The target is a bacterial dinitrogenase iron-molybdenum cofactor biosynthesis domain-containing protein.

Target sequence: MKIALSSSGNTLESELDPRFGRAQNFIVIDTETMAFEVKENVQNLNLPQGAGIQAGKTVADLGVEAVITGNCGPKAFNILEAADVKVIIGINGTVKDAVEKFKTGKLAYAGGPNVEGHWV

Starting minibinder sequence: SEEERKRRRLERQAKVAQRIHEEMVRRGMAIEKEQEKFNFLLRLFLATKSPEILFLMFALIAEIKQHALERAQ

Backbone model:
């Protein structure tokens, strides 16, 4: 199963980035093999409240089944849901810890955003 | 070239947007006016390869989803 995680770094020992839209990177990982790649969160348009849309576009292009993050705004959430990417919010700690928690099946998918778009 | 790689990335992302929009239409989530606006933006993207137009295409997807949720309430 392939998933993405918002991260402040580029390794499994890096912290999750609490921001979906303004995350530094997305770690894309196969949860069965633990093989991973790093996808930079390119914010090449400096538009007000556009970070969530640009990040949502980036993740929708990755072909992942789910994304794990701390906070996700309504525009990003709507893009992700429209792309059939499930969202897990409210997670902190390292990327590796979050992946291990995901593999236990104990993380619940969010039914909606947890912040307004201008914060993330 | 780097310019060629950037263009291919933008085109791939536009195809992703198009596939999402087509599914939303199949599910009855987009009204006719929203479908026309999306088709206009897609034509404009194909003519310009503008990252700004691609952004607007995804922004419209988010807006269409939001309006569909509001209609269901």
């Amino acid at each position: 199963m392939k998933i993405a995680l918002s991260s402040s770094g580029n390794t499994l020992e890096s912290e999750l980035d609490p921001r979906f839209g303004r995350a530094q990177n997305f770690i894309v990982i196969d949860t069965e093999t633990m093989a991973f790649e790093v996808k930079e969160n390119v914010q090449n348009l400096n538009l007000p409240q556009g970070a969530g849309i640009q990040a949502g576009k980036t993740v929708a292009d990755l072909g992942v089944e789910a994304v794990i993050t701390g906070n996700c705004g309504p525009k990003a959430f709507n893009i992700l849901e429209a792309a059939d990417v499930k969202v897990i919010i409210g997670i902190n700690g390292t990327v590796k810890d979050a992946v291990e928690k995901f593999k236990t099946g104990k993380l619940a998918y969010a039914g909606g955003p947890n912040v307004e778009g201008h914060w993330v | 070239s780097e310019e060629e790689r950037k263009r291919r990335r933008l085109e791939r992302q536009a195809k992703v947007a198009q596939r999402i929009h087509e599914e939303m239409v199949r599910r009855g989530m987009a009204i006719e006016k929203e479908q026309e606006k999306f088709n206009f933006l897609l034509r404009l993207f194909l003519a310009t390869k503008s990252p700004e137009i691609l952004f607007l295409m995804f922004a419209l997807i988010a807006e269409i989803k939001q309006h569909a949720l509001e209609r269901a309430q």

All structures here are computer models, and every effect on binding is predicted from them rather than measured.

The first mutant carries Leu54→Ile, in helix 3 of the binder, and is predicted to bind more weakly than the starting design. Leu54 rests against the target's Lys57, which isoleucine only grazes. The binder's Gln13 also loses its hydrogen bond to Lys57 and its packing against target Asp61. Branching closer to the backbone probably puts the bulk in a less useful place. The starting design remains the incumbent, the best design so far and the base for each new mutant.

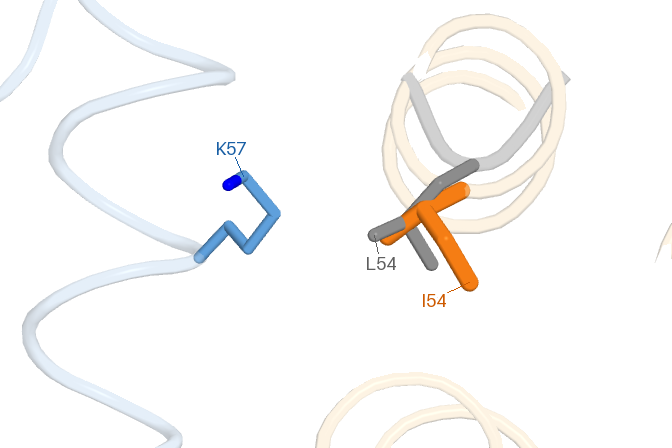
Leu54→Ile beside target Lys57, with the old side chain in gray, the new one in orange and the target in blue. Only one of the repeated predictions is pictured each time, with dashes for its possible hydrogen bonds; the text follows the consensus of the predictions, so the two can differ.

Val16→His, in helix 1, is strongly disfavored by the calculation. Valine sits against the target's Ala60, whereas the histidine mutant cannot be placed reliably on the target. A larger, more polar ring may not fit where a compact side chain meets the target helix. Val16 stays.

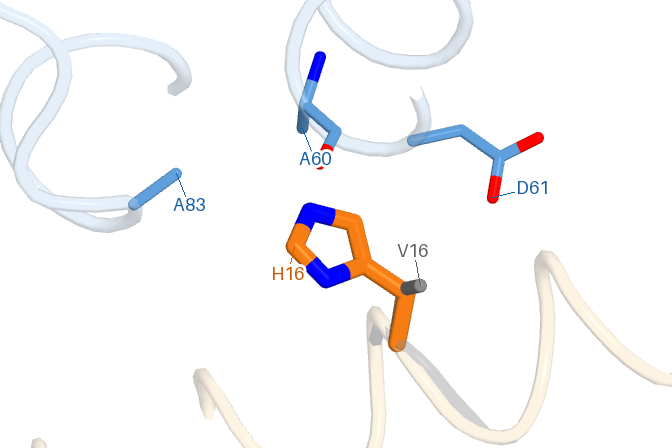
Val16→His laid onto the incumbent's pose, near target Ala60, Asp61 and Ala83.

With Phe55→Tyr, in helix 3, predicted binding is much weaker. The phenyl ring lies across the target's Leu45, Leu47, Gly50, Ile53 and Gln54, where a loop meets a helix. Tyrosine adds only a hydroxyl, yet no dependable bound arrangement emerges. This largely nonpolar patch may offer that group neither room nor a hydrogen-bond partner.

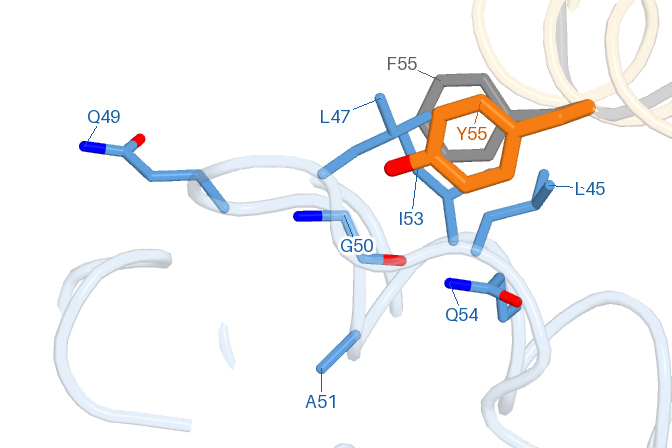
Phe55→Tyr superimposed on the incumbent's pose, among target residues including Leu45, Leu47, Gly50, Ile53 and Gln54.

Further along helix 3, Gln66→Thr is expected to hurt. Both side chains hydrogen-bond to the target's Asn78, so the contacts do not explain the difference. Threonine's lower preference for helices could contribute. The incumbent keeps glutamine.

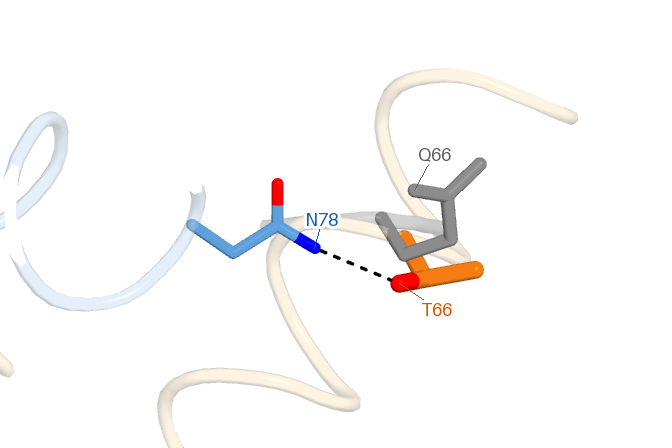
Gln66→Thr next to target Asn78.

The mutant with Glu32→Pro, in helix 2, is predicted to bind far more weakly. Glu32 has no consistent contact with the target, but with proline there the binder's placement becomes uncertain. Proline lacks the backbone hydrogen-bond donor that a helix uses, so the likely cause is a disturbance of the fold supporting the interface.

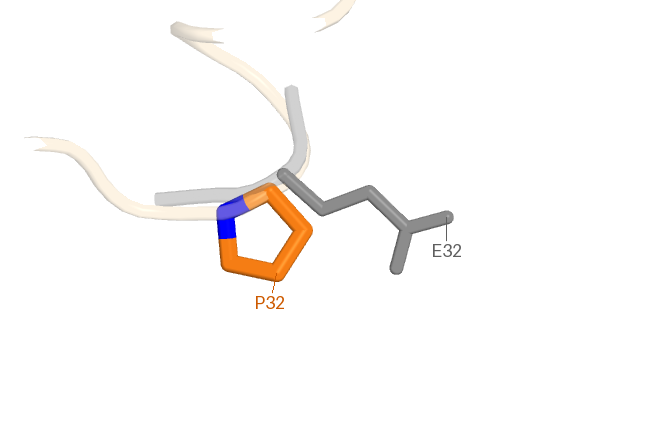
Glu32→Pro, with no target residue near enough to draw.

Glu23→Arg, in helix 1, is favored by the calculation. The glutamate has no stable partner on the target, while arginine forms a salt bridge with target Asp84 and a hydrogen bond to the backbone of Ala82. A long, positive side chain seems well suited to this end of the target helix, where a backbone carbonyl and an acidic loop residue lie close together. This mutant becomes the incumbent.

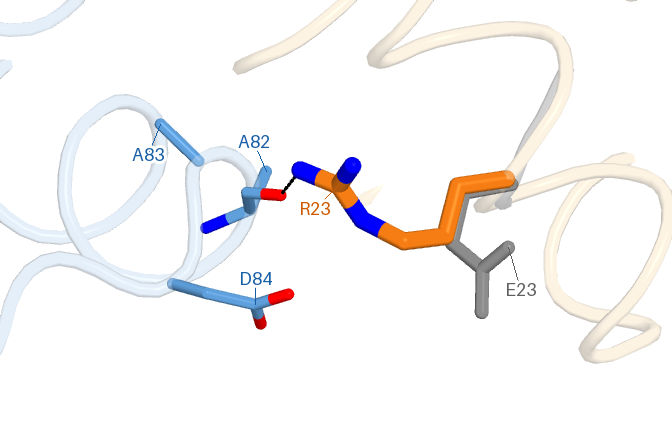
Glu23→Arg with target Ala82, Ala83 and Asp84.

Predicted binding is far weaker after Arg12→Lys, also in helix 1. Arg12 makes a salt bridge with the target's Asp61, and the lysine mutant yields no trustworthy model of the complex. Positive charge alone is apparently insufficient. Arginine's reach and its flat, multiply donating tip may matter, though the contacts leave the size of the penalty unexplained.

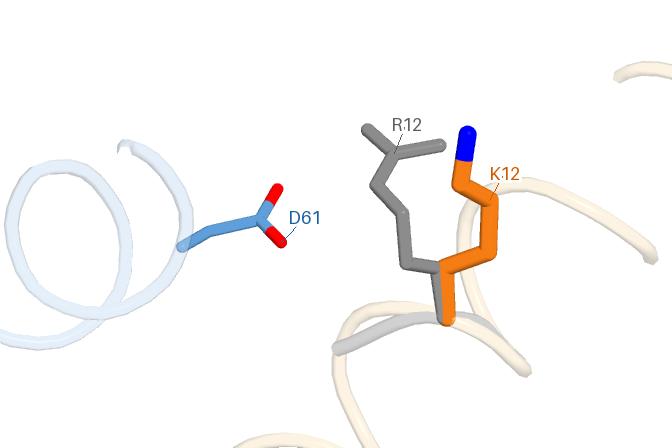
Arg12→Lys laid onto the incumbent's pose, opposite target Asp61.

Phe55→Ser is expected to hurt badly. In the current incumbent, the ring covers the target's Leu47, Gly50, Ile53 and Gln54; with serine, the modelling settles on no convincing placement. A small polar side chain presumably cannot replace that broad nonpolar contact, and Phe55 is retained.

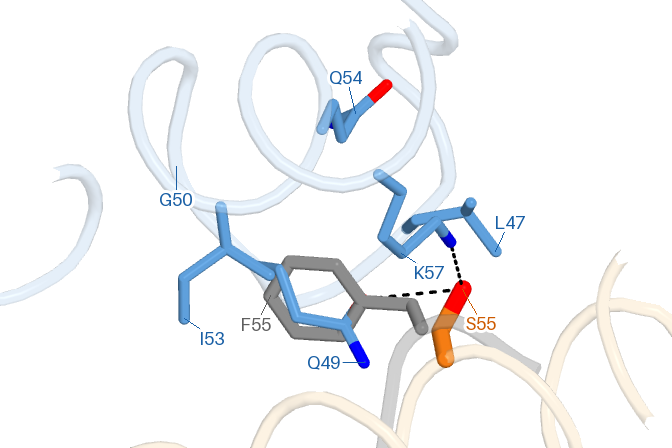
Phe55→Ser with target Leu47, Gln49, Gly50, Ile53, Gln54 and Lys57.

Made together in helix 3, Glu52→Ala and Phe55→Arg are heavily disfavored by the calculation. The binder adopts a different pose, in which Arg55 has no lasting contact with the target. Position 52, without a regular partner in the incumbent, now lies against target Asn78, across the site from the patch that Phe55 covers. Replacing the ring with a charge plausibly drives the shift, but the two changes are not separated here. Neither is kept.

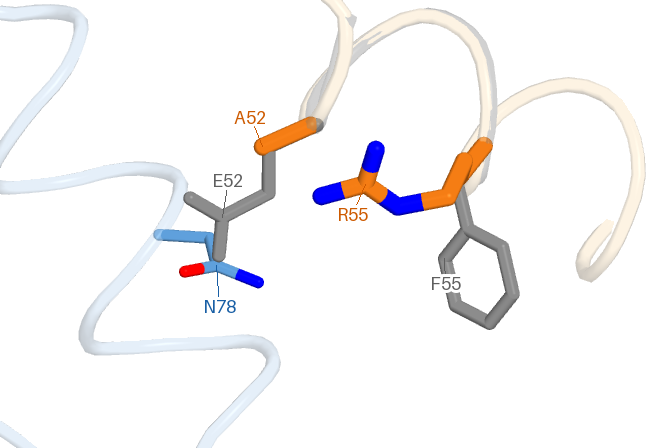
Phe55→Arg and Glu52→Ala near target Asn78, with the incumbent laid onto the new pose.

The Phe58→Trp mutant is predicted to bind more tightly. From helix 3, phenylalanine contacts the target's Lys57 and Ile79, and tryptophan keeps both while also reaching Ala60. The larger ring may fill the space between the target helices more fully. There is a trade, since the hydrogen bond from binder Gln13 to target Lys57 disappears, as does the backbone hydrogen bond between binder Ala62 and target Asn78. Trp58 joins Arg23 in the incumbent.

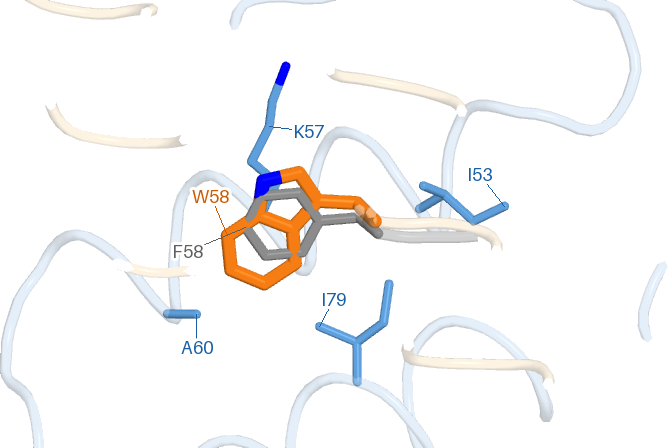
Phe58→Trp among target Ile53, Lys57, Ala60 and Ile79.

Glu52→Gln is expected to help. In the incumbent with Trp58, Glu52 leans on the target's Leu45, and glutamine does the same, so no new contact accounts for the gain. One possibility is that a neutral amide is easier than a carboxylate to shield from water beside a leucine. Gln52 is carried forward.

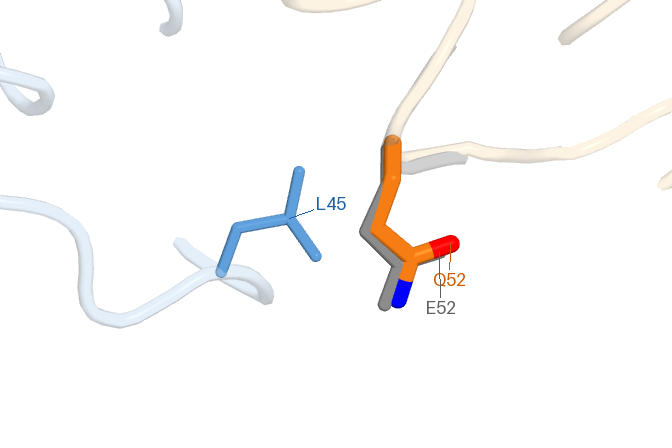
Glu52→Gln beside target Leu45.

Combining Ile20→Lys in helix 1 with Gln66→Glu in helix 3 makes predicted binding much weaker. Ile20 nestles against the target's Ala82 and Ala83, and Gln66 hydrogen-bonds to target Asn78; the double mutant has no well-defined position on the target. Lysine brings a charge to a small nonpolar surface, and glutamate gives up the amide's ability to donate a hydrogen bond. Either or both could be responsible, and both are dropped.

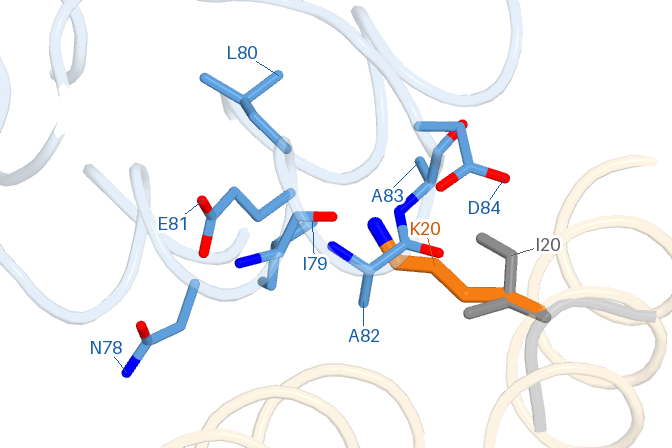
Ile20→Lys superimposed on the incumbent's pose, alongside the target stretch from Asn78 to Asp84.

The reversion Trp58→Phe leaves predicted binding about the same. The smaller ring gives up target Ala60 but holds on to Lys57 and Ile79. Meanwhile, binder Val16 contacts Ala60, and binder Gln13 and Ala62 recover their hydrogen bonds to target Lys57 and Asn78, respectively. These effects may offset each other, and tryptophan's earlier advantage is not evident now that Gln52 is present. The incumbent keeps Trp58.

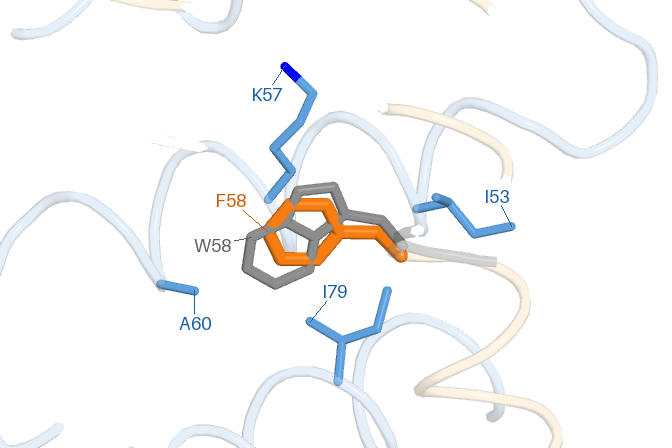
Trp58→Phe among target Ile53, Lys57, Ala60 and Ile79.

A mutant pairing Gln13→Glu, in helix 1, with Phe55→Asn is predicted to bind much more weakly. Gln13 lies against the target's Lys57 and Asp61, and glutamate gains a salt bridge with the first while bringing a like charge close to the second. Asn55 touches target Leu47 and Gln49 and hydrogen-bonds to the Gln49 backbone, but abandons Leu45, Gly50, Ile53 and Gln54.

Nearby contacts shift too: binder Gln52 moves from target Leu45 to Leu47, and binder Leu54 comes away from target Lys57. The new polar bonds apparently cannot make up for lost packing and possible repulsion, although the share of each change is unknown. The incumbent stands.

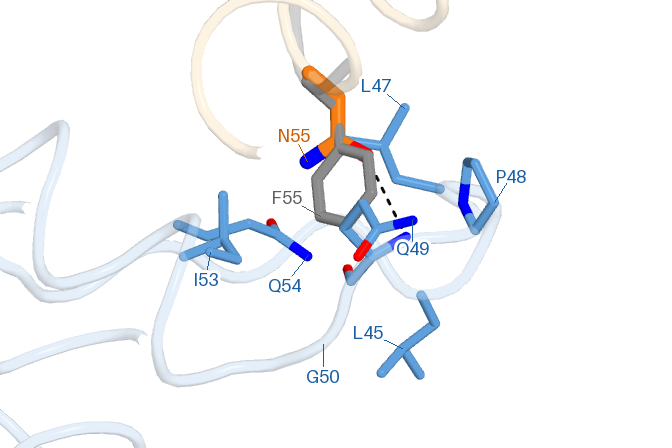
Phe55→Asn with target residues including Leu45, Leu47, Gln49, Gly50 and Ile53.

The calculation disfavors Arg12→Asn. Arginine both packs against the target's Asp61 and pairs with its charge, whereas the short, neutral asparagine makes no persistent contact. The neighboring binder residue Gln13 also loses touch with Asp61. Those losses are a likely cause, and Arg12 stays. The penalty is milder than that of lysine in an earlier incumbent, so a missing salt bridge is probably not the whole explanation for the lysine result.

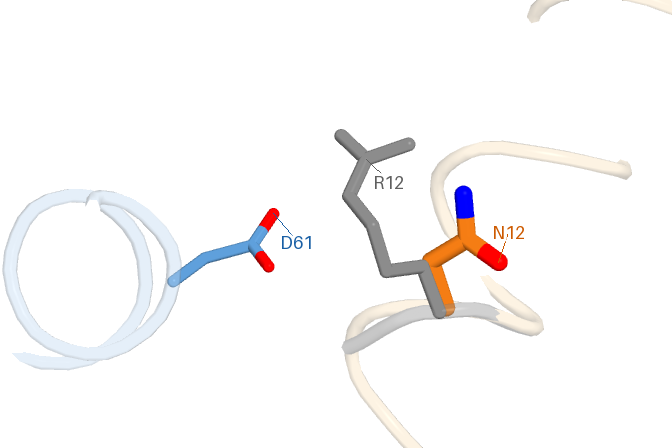
Arg12→Asn opposite target Asp61.

With Pro51→Glu and Leu69→Lys, at opposite ends of helix 3, predicted binding is stronger. Pro51 only brushes the target's Leu45, while glutamate lies against both Asn44 and Leu45 and hydrogen-bonds to Asn44. Leu69 scarcely reaches target Asn78, while lysine hydrogen-bonds to it and forms a salt bridge with target Glu81.

Elsewhere in the binder, Lys65 loses its own salt bridge with Glu81, Gln13 gains a hydrogen bond to target Asp61, and Arg9 comes near the like charge of target Lys57. Turning marginal contacts into polar interactions seems to outweigh the costs, but neither change can be credited alone. Both enter the incumbent.

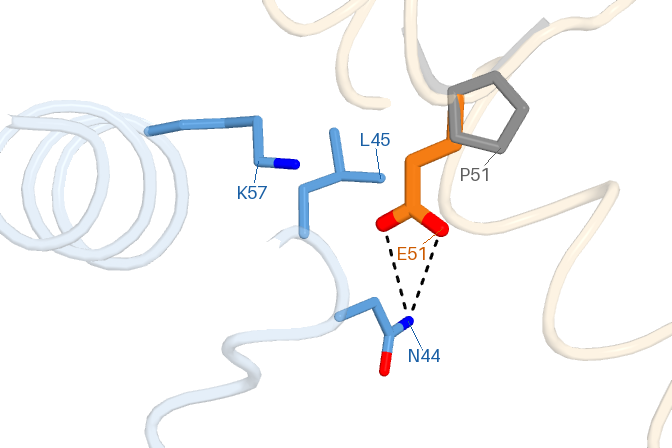
Pro51→Glu with target Asn44, Leu45 and Lys57.

Ala62→Tyr, in helix 3, is expected to hurt severely. Alanine fits against the target's Lys75 and Ile79. Tyrosine keeps those contacts and adds Asn78, and binder Gln13 regains its hydrogen bond to target Lys57, so the contacts alone do not account for the result. The bulky ring may crowd a place where the binder and target helices approach closely. Ala62 is retained.

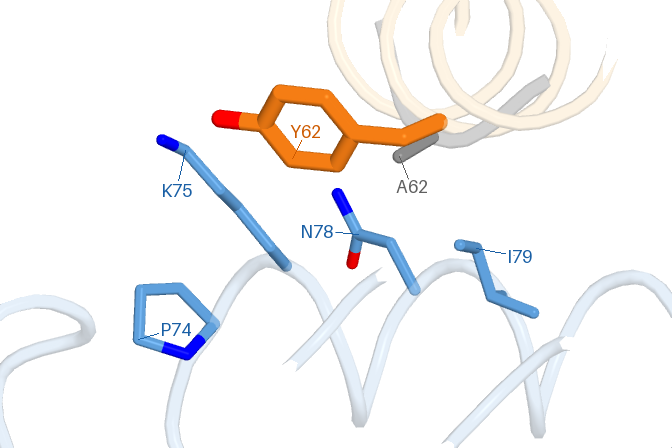
Ala62→Tyr among target Pro74, Lys75, Asn78 and Ile79.

The best design overall carries Glu23→Arg, Pro51→Glu, Glu52→Gln, Phe58→Trp and Leu69→Lys. It is predicted to bind far more tightly than the starting design, and its interface is modelled with confidence.

Final sequence: SEEERKRRRLERQAKVAQRIHERMVRRGMAIEKEQEKFNFLLRLFLATKSEQILFLMWALIAEIKQHAKERAQ

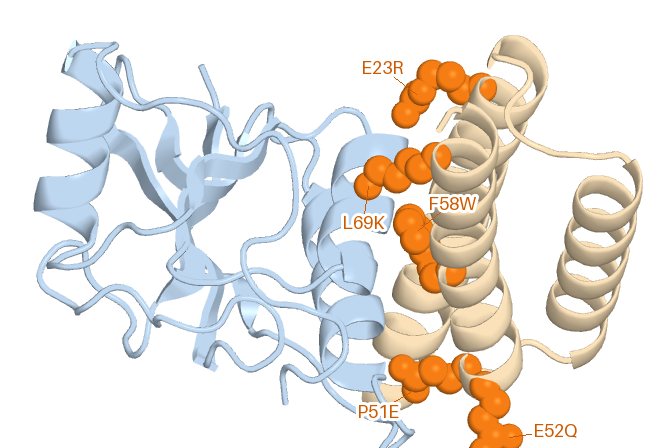
The whole final complex, with the target in pale blue, the binder in pale orange and the side chains that differ from the start as orange spheres.

Against this target, the predictions favor a closely fitted nonpolar center on binder helix 3. Position 55 prefers phenylalanine for the target patch running from Leu45 to Gln54, and even tyrosine fares much worse. Position 58 accepts phenylalanine or tryptophan against target Lys57 and Ile79. Leucine is preferred to isoleucine at 54, and alanine to tyrosine at 62. On helix 1, valine is preferred to histidine at 16, while Ile20 and Met24 cover the area around target Ala82, though neither is tested alone.

Around that center, the calculation favors long polar side chains matched to their partners. Binder Arg12 pairs with target Asp61, Arg23 and Arg27 with Asp84, and Gln66 with Asn78, while neutral Gln52 suits the surface of target Leu45. Binder Glu51 and Lys69, supported only as a pair, extend the interface to target Asn44 on one side and add bonds to Asn78 and Glu81 on the other.

The changes to avoid, on these predictions, are polar replacements for Phe55, bulky rings at 16 or 62, lysine or asparagine in place of Arg12, threonine at 66, and proline at 32 in the supporting helix. New charges at 13, 20 and 66 also call for caution, although each appears only in a disfavored double mutant.